The target is a DUF222 domain-containing protein from Actinomycetota, possibly a single domain of it: MASNELLGHYLNDHLAGSVTGLNLAEQIETENAGTPLGQSMGELVADIGADKATLEHLMEQLGVDKSSVKQTSGWVAEKLSRLRFNDRVTGSEALSRLMEMEMLSVGIEGKLGLWRALQAVAGSGAHPGQLGKGGQPGDVVDLDRLIHRAQDQLEKLESHRLEAAIAAFEER

The starting design is a 63-residue minibinder: DDDDDEDDVRRLFLFLRRRLGLSFWEALYVAFKVMISLYDPRRAYRRFQIMLRFFREYFRRRR

In silico complex, binder last:
């Protein structure tokens, strides 16, 4: 029971982070609407949203309630994320974009760590009924697939991050 | 100064974590949004790099 409570806290922390990560990806998509970057971000938004839904489903299967405090914190983070970066008037839009790409990469690295931690727990035999089904096709979750998805998301984002860096520092 | 920026980032992150009860990742995101709202993009970028260094040290210890 105590180990399930710790796992619940761990999952809730990541769920709250996934809300903020999804919001950031949506912000970047909107800021770049009508461009190839915007189209690529739309694909990432869909992927991140699907991964968030997968985490929510896993939490349901494990009997982990979503924390009301975490949901409130996620709501606060979402409201703050609607503030536009004011550098568009006087600052560097490309540098802001670089920072956004870097922050999103950090978030997806956290998601990769989550999937790997869950895979390690499932492989150890701890609570095999809770996670053991997730390792088979068509069951709760396919952790190998989720790991590969996160790695692919990071690779796509790295390309965008490098393009943003070139744009940000070209005008120096 | 770098020392002032490091202290500001640390204090903000601890405030978000301890006083507001945000998750590690939520606090990181909110701190990010605060830092990118600064008028001076060089200071915003410097503070962001400080934040990333804290984050990467956190994950290095977990590897």
């Amino acid at each position: 029971m105590a180990s399930n409570e710790l796992l619940g806290h761990y999952l809730n922390d990541h769920l709250a982070g996934s809300v903020t990560g999804l919001n950031l990806a949506e912000q970047i998509e909107t800021e770049n609407a009508g461009t190839p970057l915007g189209q690529s971000m739309g694909e990432l938004v869909a992927d991140i949203g699907a991964d968030k839904a997968t985490l929510e489903h896993l939490m349901e299967q494990l009997g982990v309630d979503k924390s009301s405090v975490k949901q409130t914190s996620g709501w606060v983070a979402e409201k703050l994320s609607r503030l536009r970066f004011n550098d568009r008037v006087t600052g560097s839009e490309a540098l802001s974009r670089l920072m956004e790409m870097e922050m999103l990469s950090v978030g997806i690295e956290g998601k990769l760590g989550l999937w790997r931690a869950l895979q390690a727990v499932a492989g150890s035999g701890a609570h095999p009924g809770q996670l053991g089904k997730g390792g088979q096709p068509g069951d709760v979750v396919d952790l190998d697939r989720l790991i590969h998805r996160a790695q692919d998301q990071l690779e796509k984002l790295e390309s965008h991050r490098l393009e943003a860096a070139i744009a940000a520092f070209e005008e120096r | 100064d770098d020392d002032d920026d490091e202290d500001d980032v640390r204090r903000l992150f601890l405030f978000l974590r301890r006083r507001l009860g945000l998750s590690f990742w939520e606090a990181l995101y909110v701190a990010f949004k605060v830092m990118i709202s600064l008028y001076d993009p060089r200071r915003a970028y410097r503070r962001f790099q400080i934040m990333l260094r804290f984050f990467r040290e956190y994950f290095r210890r977990r590897r």

The site is largely helical. The binder's second helix lies against target T20, L24 and L80, its third meets L95, E102 and V106, and both cover the target's M99 and M103. All structures and outcomes here reflect how a structure prediction model sees the interface; none is measured. Each variant is compared with the parent sequence, the best design up to that point.

## Variant 1: K33S

K33S is predicted to diminish binding. The lysine hydrogen-bonds to target Q27 and rests against S81. Serine is probably too short to do the same, and the model no longer places the binder confidently.

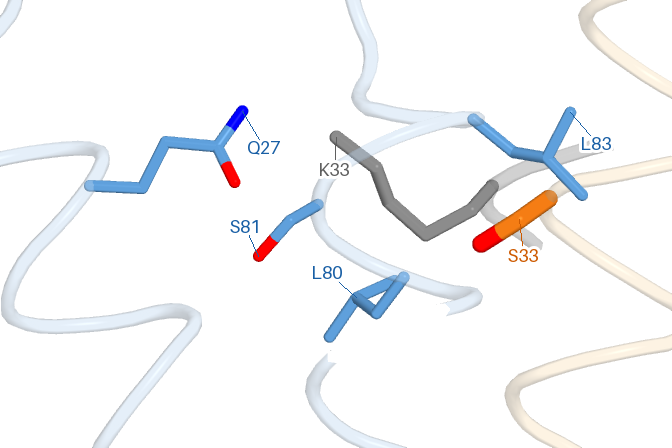
K33S, with the old side chain gray, the new one orange, and target Q27, L80, S81 and L83 blue. Each close-up shows one of several predicted models, with close polar atoms joined by dashes; some don't hold up in repeat predictions, and the text doesn't count them.

## Variant 2: L38I/Q49V

L38I/Q49V ranks far worse. Binder L38 has no steady contact, whereas Q49 makes a hydrogen bond to target E102 that valine's side chain cannot. That loss may contribute, but the binder's placement is uncertain and neither substitution is isolated.

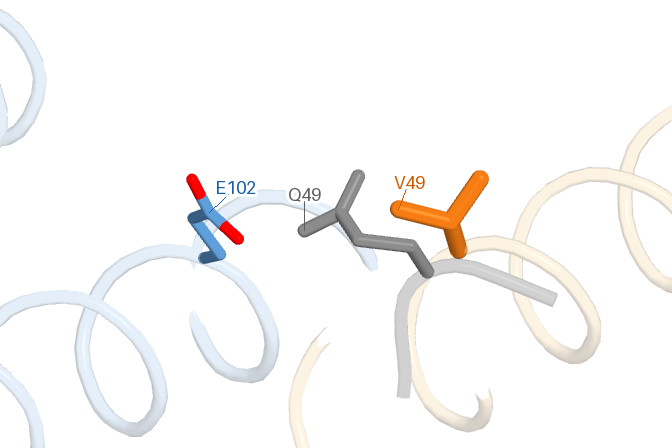
Q49V beside target E102.

## Variant 3: L28K/V30A

L28K/V30A is expected to be a weaker binder. In the parent sequence, L28 touches target M103, and V30 meets target A77 and L80. No reliable complex emerges; adding charge or removing bulk could each spoil these nonpolar contacts.

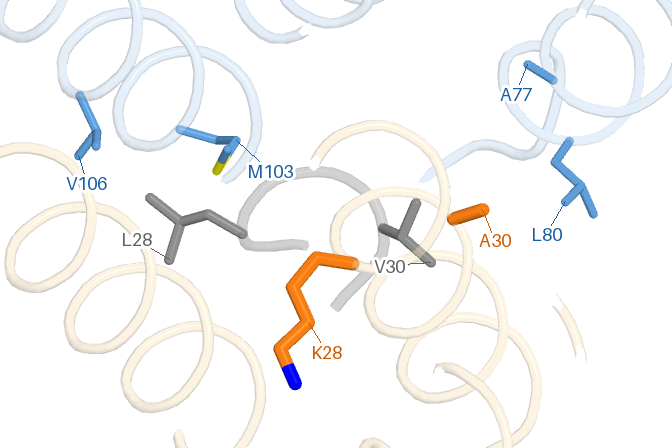
L28K and V30A with target A77, L80, M103 and V106.

## Variant 4: E26D/F55M

E26D/F55M is inferior by the score. Binder E26 lies against target A16 and hydrogen-bonds to the G74 backbone, while F55 contacts target V106. Aspartate may fall short, or methionine may fit less snugly, but the predicted structure is too uncertain to tell.

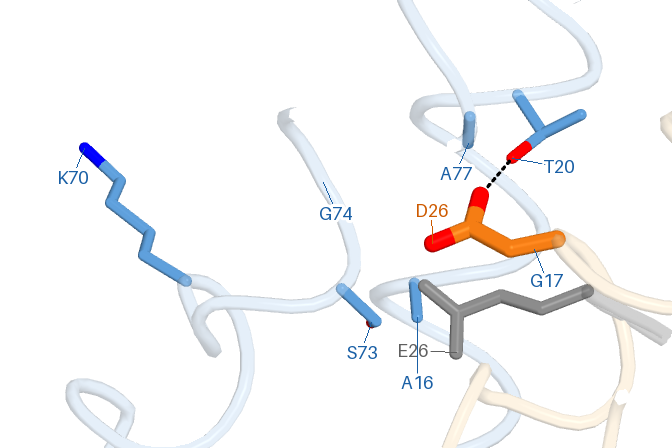
E26D near target A16, S73 and G74.

## Variant 5: Q49S

Q49S is less likely to bind, by the model. The binder's position becomes unclear. Serine can hydrogen-bond but is shorter than glutamine, suggesting that target E102 calls for reach as well as polarity.

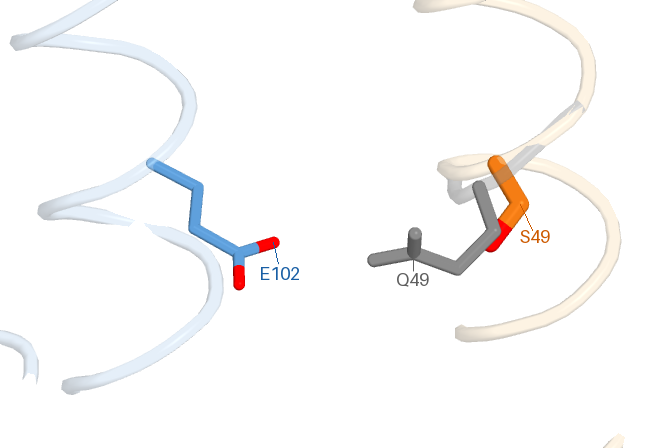
Q49S next to target E102.

## Variant 6: Y45F/F59P

Y45F/F59P ranks worse. Binder Y45 covers target L95, L98 and M99, and F59 sits against target G110. One substitution removes a hydroxyl and the other may distort the third helix; without a dependable structure, either could be responsible.

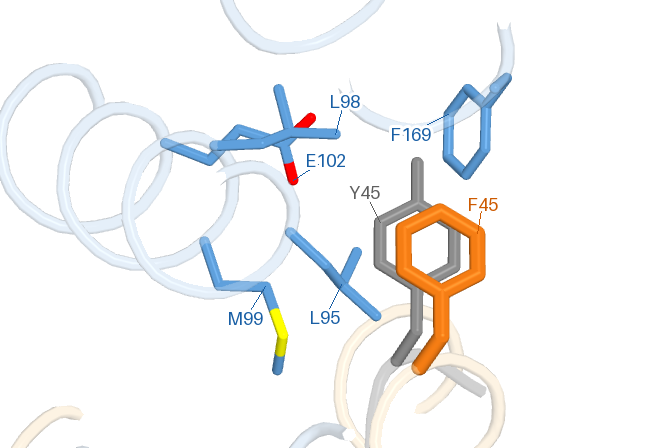
Y45F among target L95, L98, M99 and E102.

## Variant 7: Y29W

Y29W is predicted to diminish binding. The tyrosine fits against target T20 and L24, whereas the variant has no well-defined docking. The larger indole ring may be hard to accommodate.

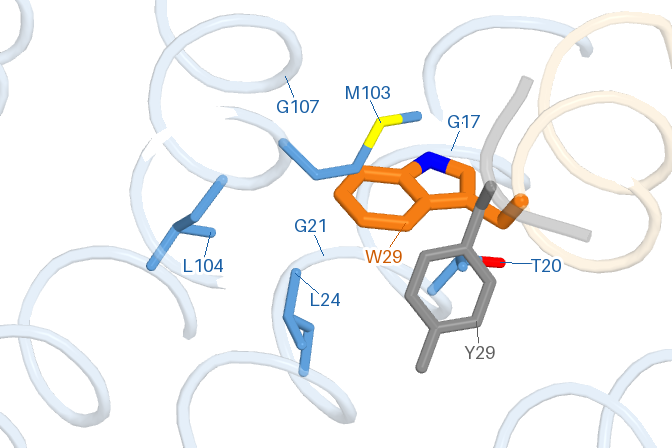
Y29W with target T20, L24 and M103.

## Variant 8: S23P/I36V

S23P/I36V is expected to be a weaker binder. Binder S23 touches target D13, and I36 meets target F85 and M99. Proline removes hydrogen-bond donors and valine trims nonpolar surface. Either may matter, though the new contacts cannot be assigned.

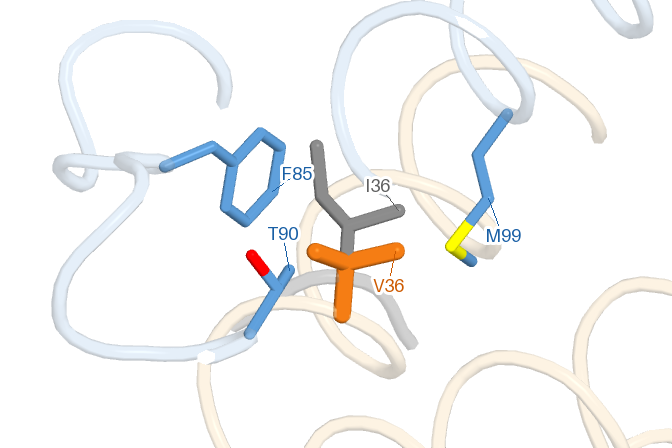
I36V near target F85, T90 and M99.

## Variant 9: Y29A/F48I

Y29A/F48I is far less likely to bind, by the model. The binder gives up aromatic rings facing target T20 and L24 (Y29) and target M99, E102 and M103 (F48). Lost packing plausibly explains why no convincing arrangement appears. The starting design remains the parent sequence.

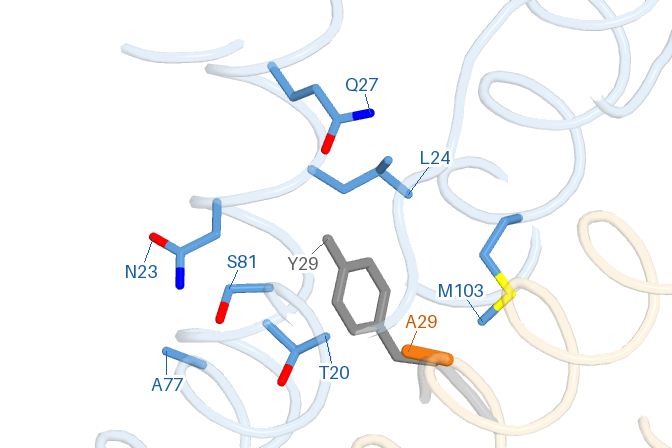
Y29A with target T20, N23, L24 and Q27.

## Variant 10: Y39T

Y39T is predicted to boost binding and is carried forward. This loop tyrosine has no steady partner, and threonine only grazes target T90. Elsewhere, binder Y45 gains target F169, L52 gains target E102, and R42 is no longer near the like-charged target R172. The benefit may therefore be indirect.

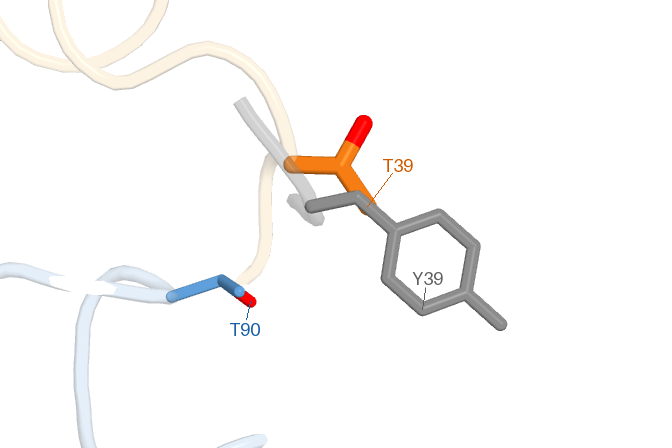
Y39T beside target T90.

## Variant 11: F48Y

F48Y ranks far worse. Phenylalanine nestles against target M99, E102 and M103, and adding a hydroxyl leaves the complex unresolved. This spot may lack room for the group, or penalize its burial.

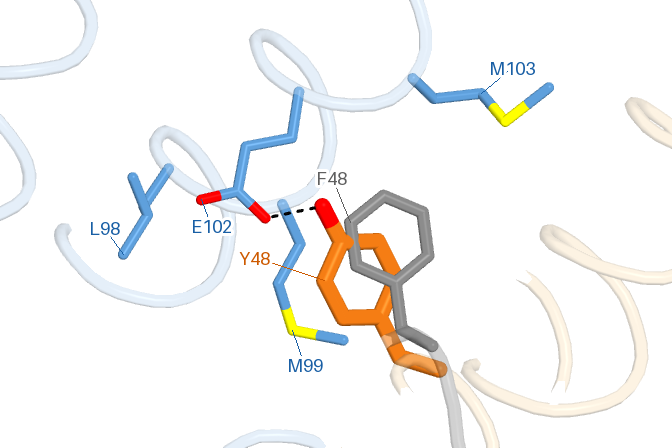
F48Y among target L98, M99, E102 and M103.

## Variant 12: S37G/L38Q

S37G/L38Q is superior by the score and becomes the parent sequence. Contacts stay faint: position 37 brushes target N86 but no longer F85, and position 38 still skims target V89 and T90. They do not explain the gain, although glycine may ease the turn out of the second helix.

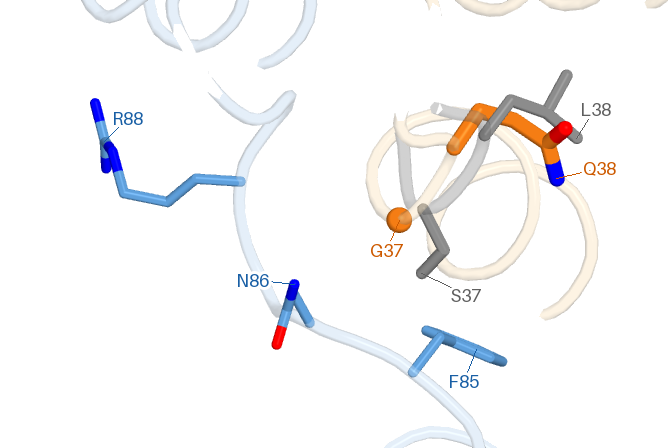
S37G and L38Q near target F85, N86 and R88.

## Variant 13: F24K/I36M

F24K/I36M is expected to be a stronger binder, and both substitutions are kept. Position 24 grazes target D13 before and after. By now, I36 contacts target D87, R88, S96, M99 and E100 and shares a backbone hydrogen bond with V89, all of which methionine preserves. Binder W25 gains target G107 and Y29 gains target L24, suggesting a closer fit that cannot be credited to either substitution alone.

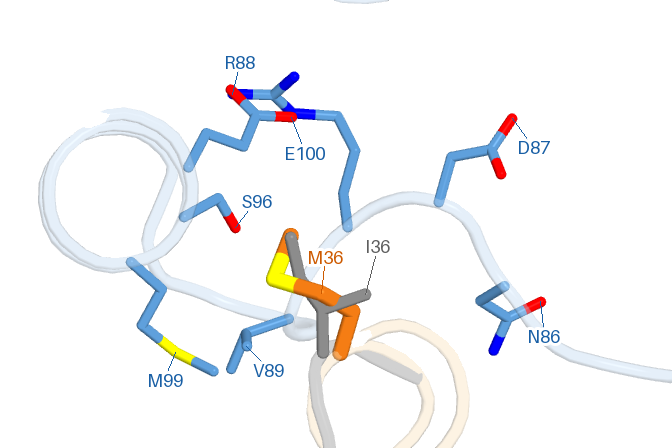
I36M with target D87, V89, S96, M99 and E100.

## Variant 14: L20Q/L52Y

L20Q/L52Y is predicted to diminish binding greatly. Position 20 keeps a light touch on target W75 but loses K79, while Y52 presses on target E102 and V106, which leucine only brushes. Binder V30 and M36 gain target V76 and V89, respectively, but E26 loses V76 and Y29 loses target L24 and L80. New packing may come at the expense of more useful contacts.

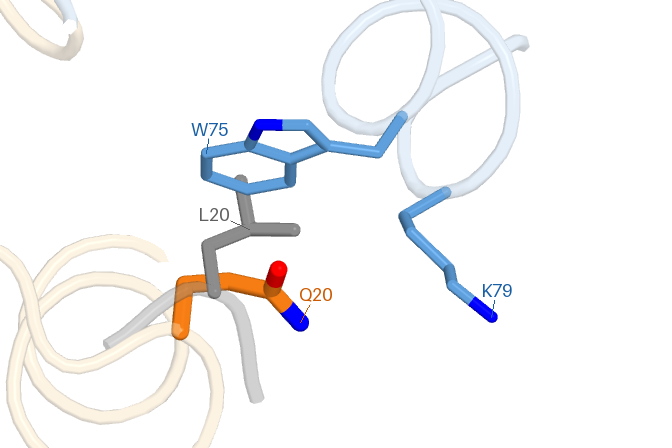
L20Q beside target W75 and K79.

## Variant 15: L22F/R56K

L22F/R56K ranks about the same, so the parent sequence stands. Loop position 22 trades target W75 for V76, and position 56 stays marginal, near target V106 but no longer E109. Binder M36 loses target D87 and its backbone bond to V89, with no evident net cost.

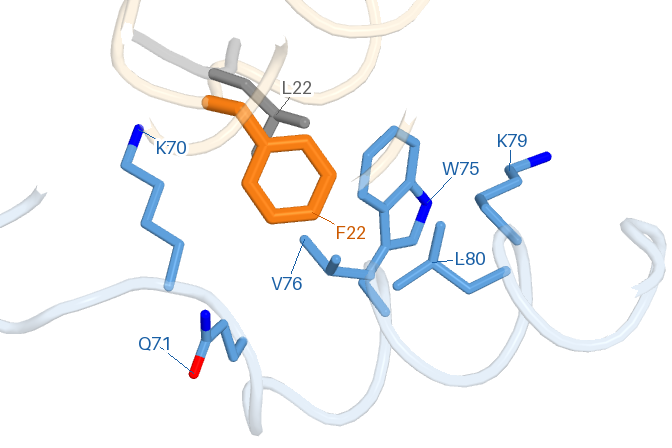
L22F near target W75, V76 and L80.

## Variant 16: F59R

F59R leaves predicted binding essentially unchanged and is not adopted. F59 has no steady contact in this parent sequence, and arginine just reaches target G110, so the position appears peripheral. Binder Y29 also loses target L24.

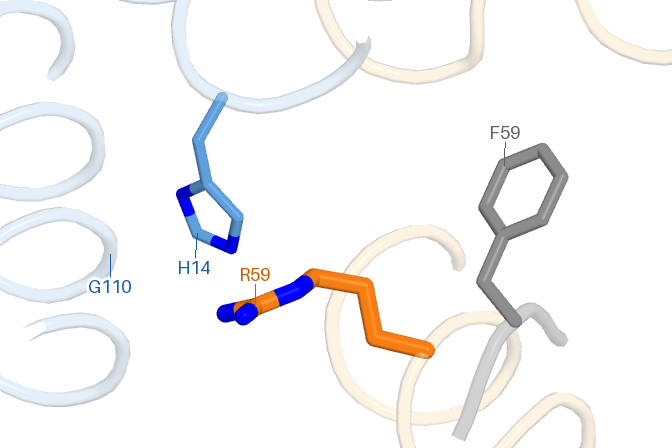
F59R with target H14 and G110.

## Variant 17: F48L

F48L is inferior by the score. Leucine retains target M99 but loses E102 and M103, suggesting that it cannot span the surface the ring covers. Binder M36 also exchanges its backbone bond to target V89 for a packing contact.

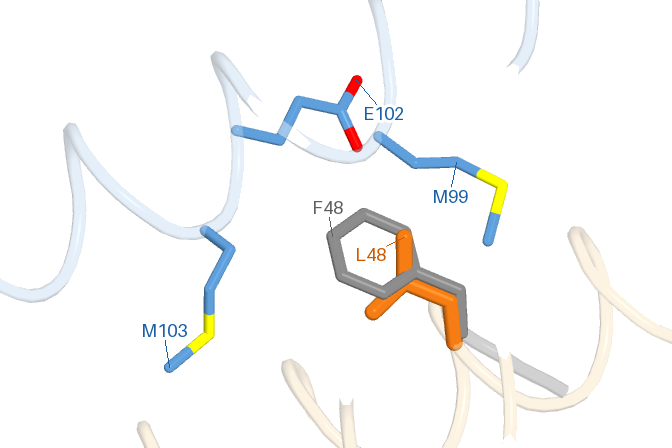
F48L among target M99, E102 and M103.

## Variant 18: M51L

M51L is more likely to bind, by the model, and is retained. Neither side chain at this third-helix position steadily contacts the target. Binder V30 loses target L80, and M36 loses target R88 and the V89 backbone bond, so the contacts leave the improvement unexplained.

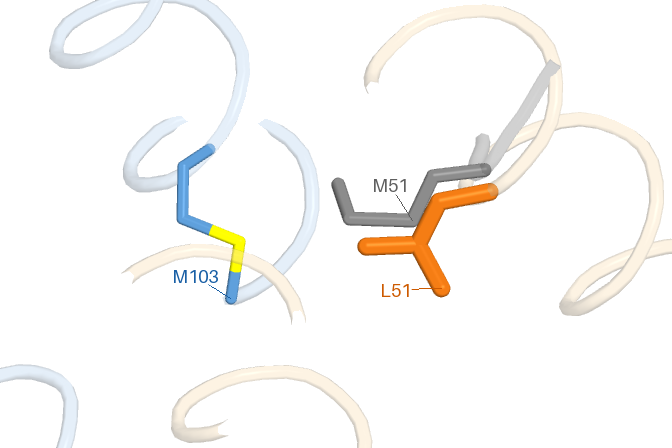
M51L with target M103.

## The final design

The best design carries F24K/I36M/S37G/L38Q/Y39T/M51L, ranks far better than the start and has a confidently predicted interface.

Its sequence is: DDDDDEDDVRRLFLFLRRRLGLSKWEALYVAFKVMMGQTDPRRAYRRFQILLRFFREYFRRRR

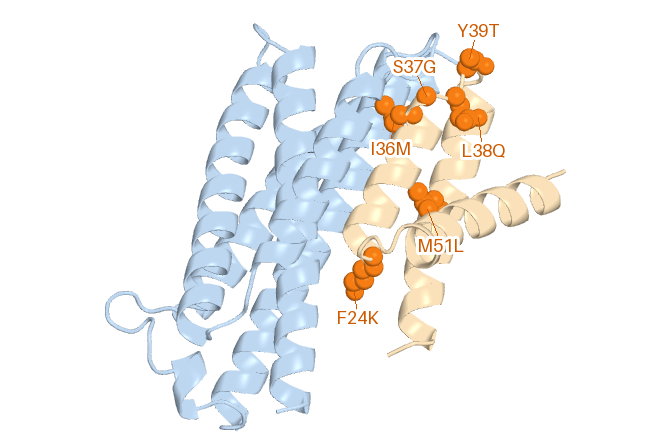
The final complex, with the target pale blue, the binder pale orange and side chains that differ from the start as orange spheres.

## What the target wants

The predictions favor an aromatic core around target M99 and M103. The clearest preference is phenylalanine at binder position 48, over both tyrosine and leucine. Tyrosine suits position 29, against target T20 and L24, better than tryptophan does. Binder W25 and F32, never varied, extend this core along with Y45, while M36 lays a flexible nonpolar chain against target V89 and M99.

Around the core, long polar side chains are favored: K33 reaches target Q27 and forms a salt bridge with D87, and Q49 hydrogen-bonds to target E102. Binder S23 and the K24 backbone hydrogen-bond to target D13.

The predicted gains come mostly from substitutions at positions with little direct contact, including small or polar residues at binder positions 37 to 39 and leucine at 51. The changes to avoid are shortening K33 or Q49, resizing the rings at 29 and 48, and combining L20Q with L52Y.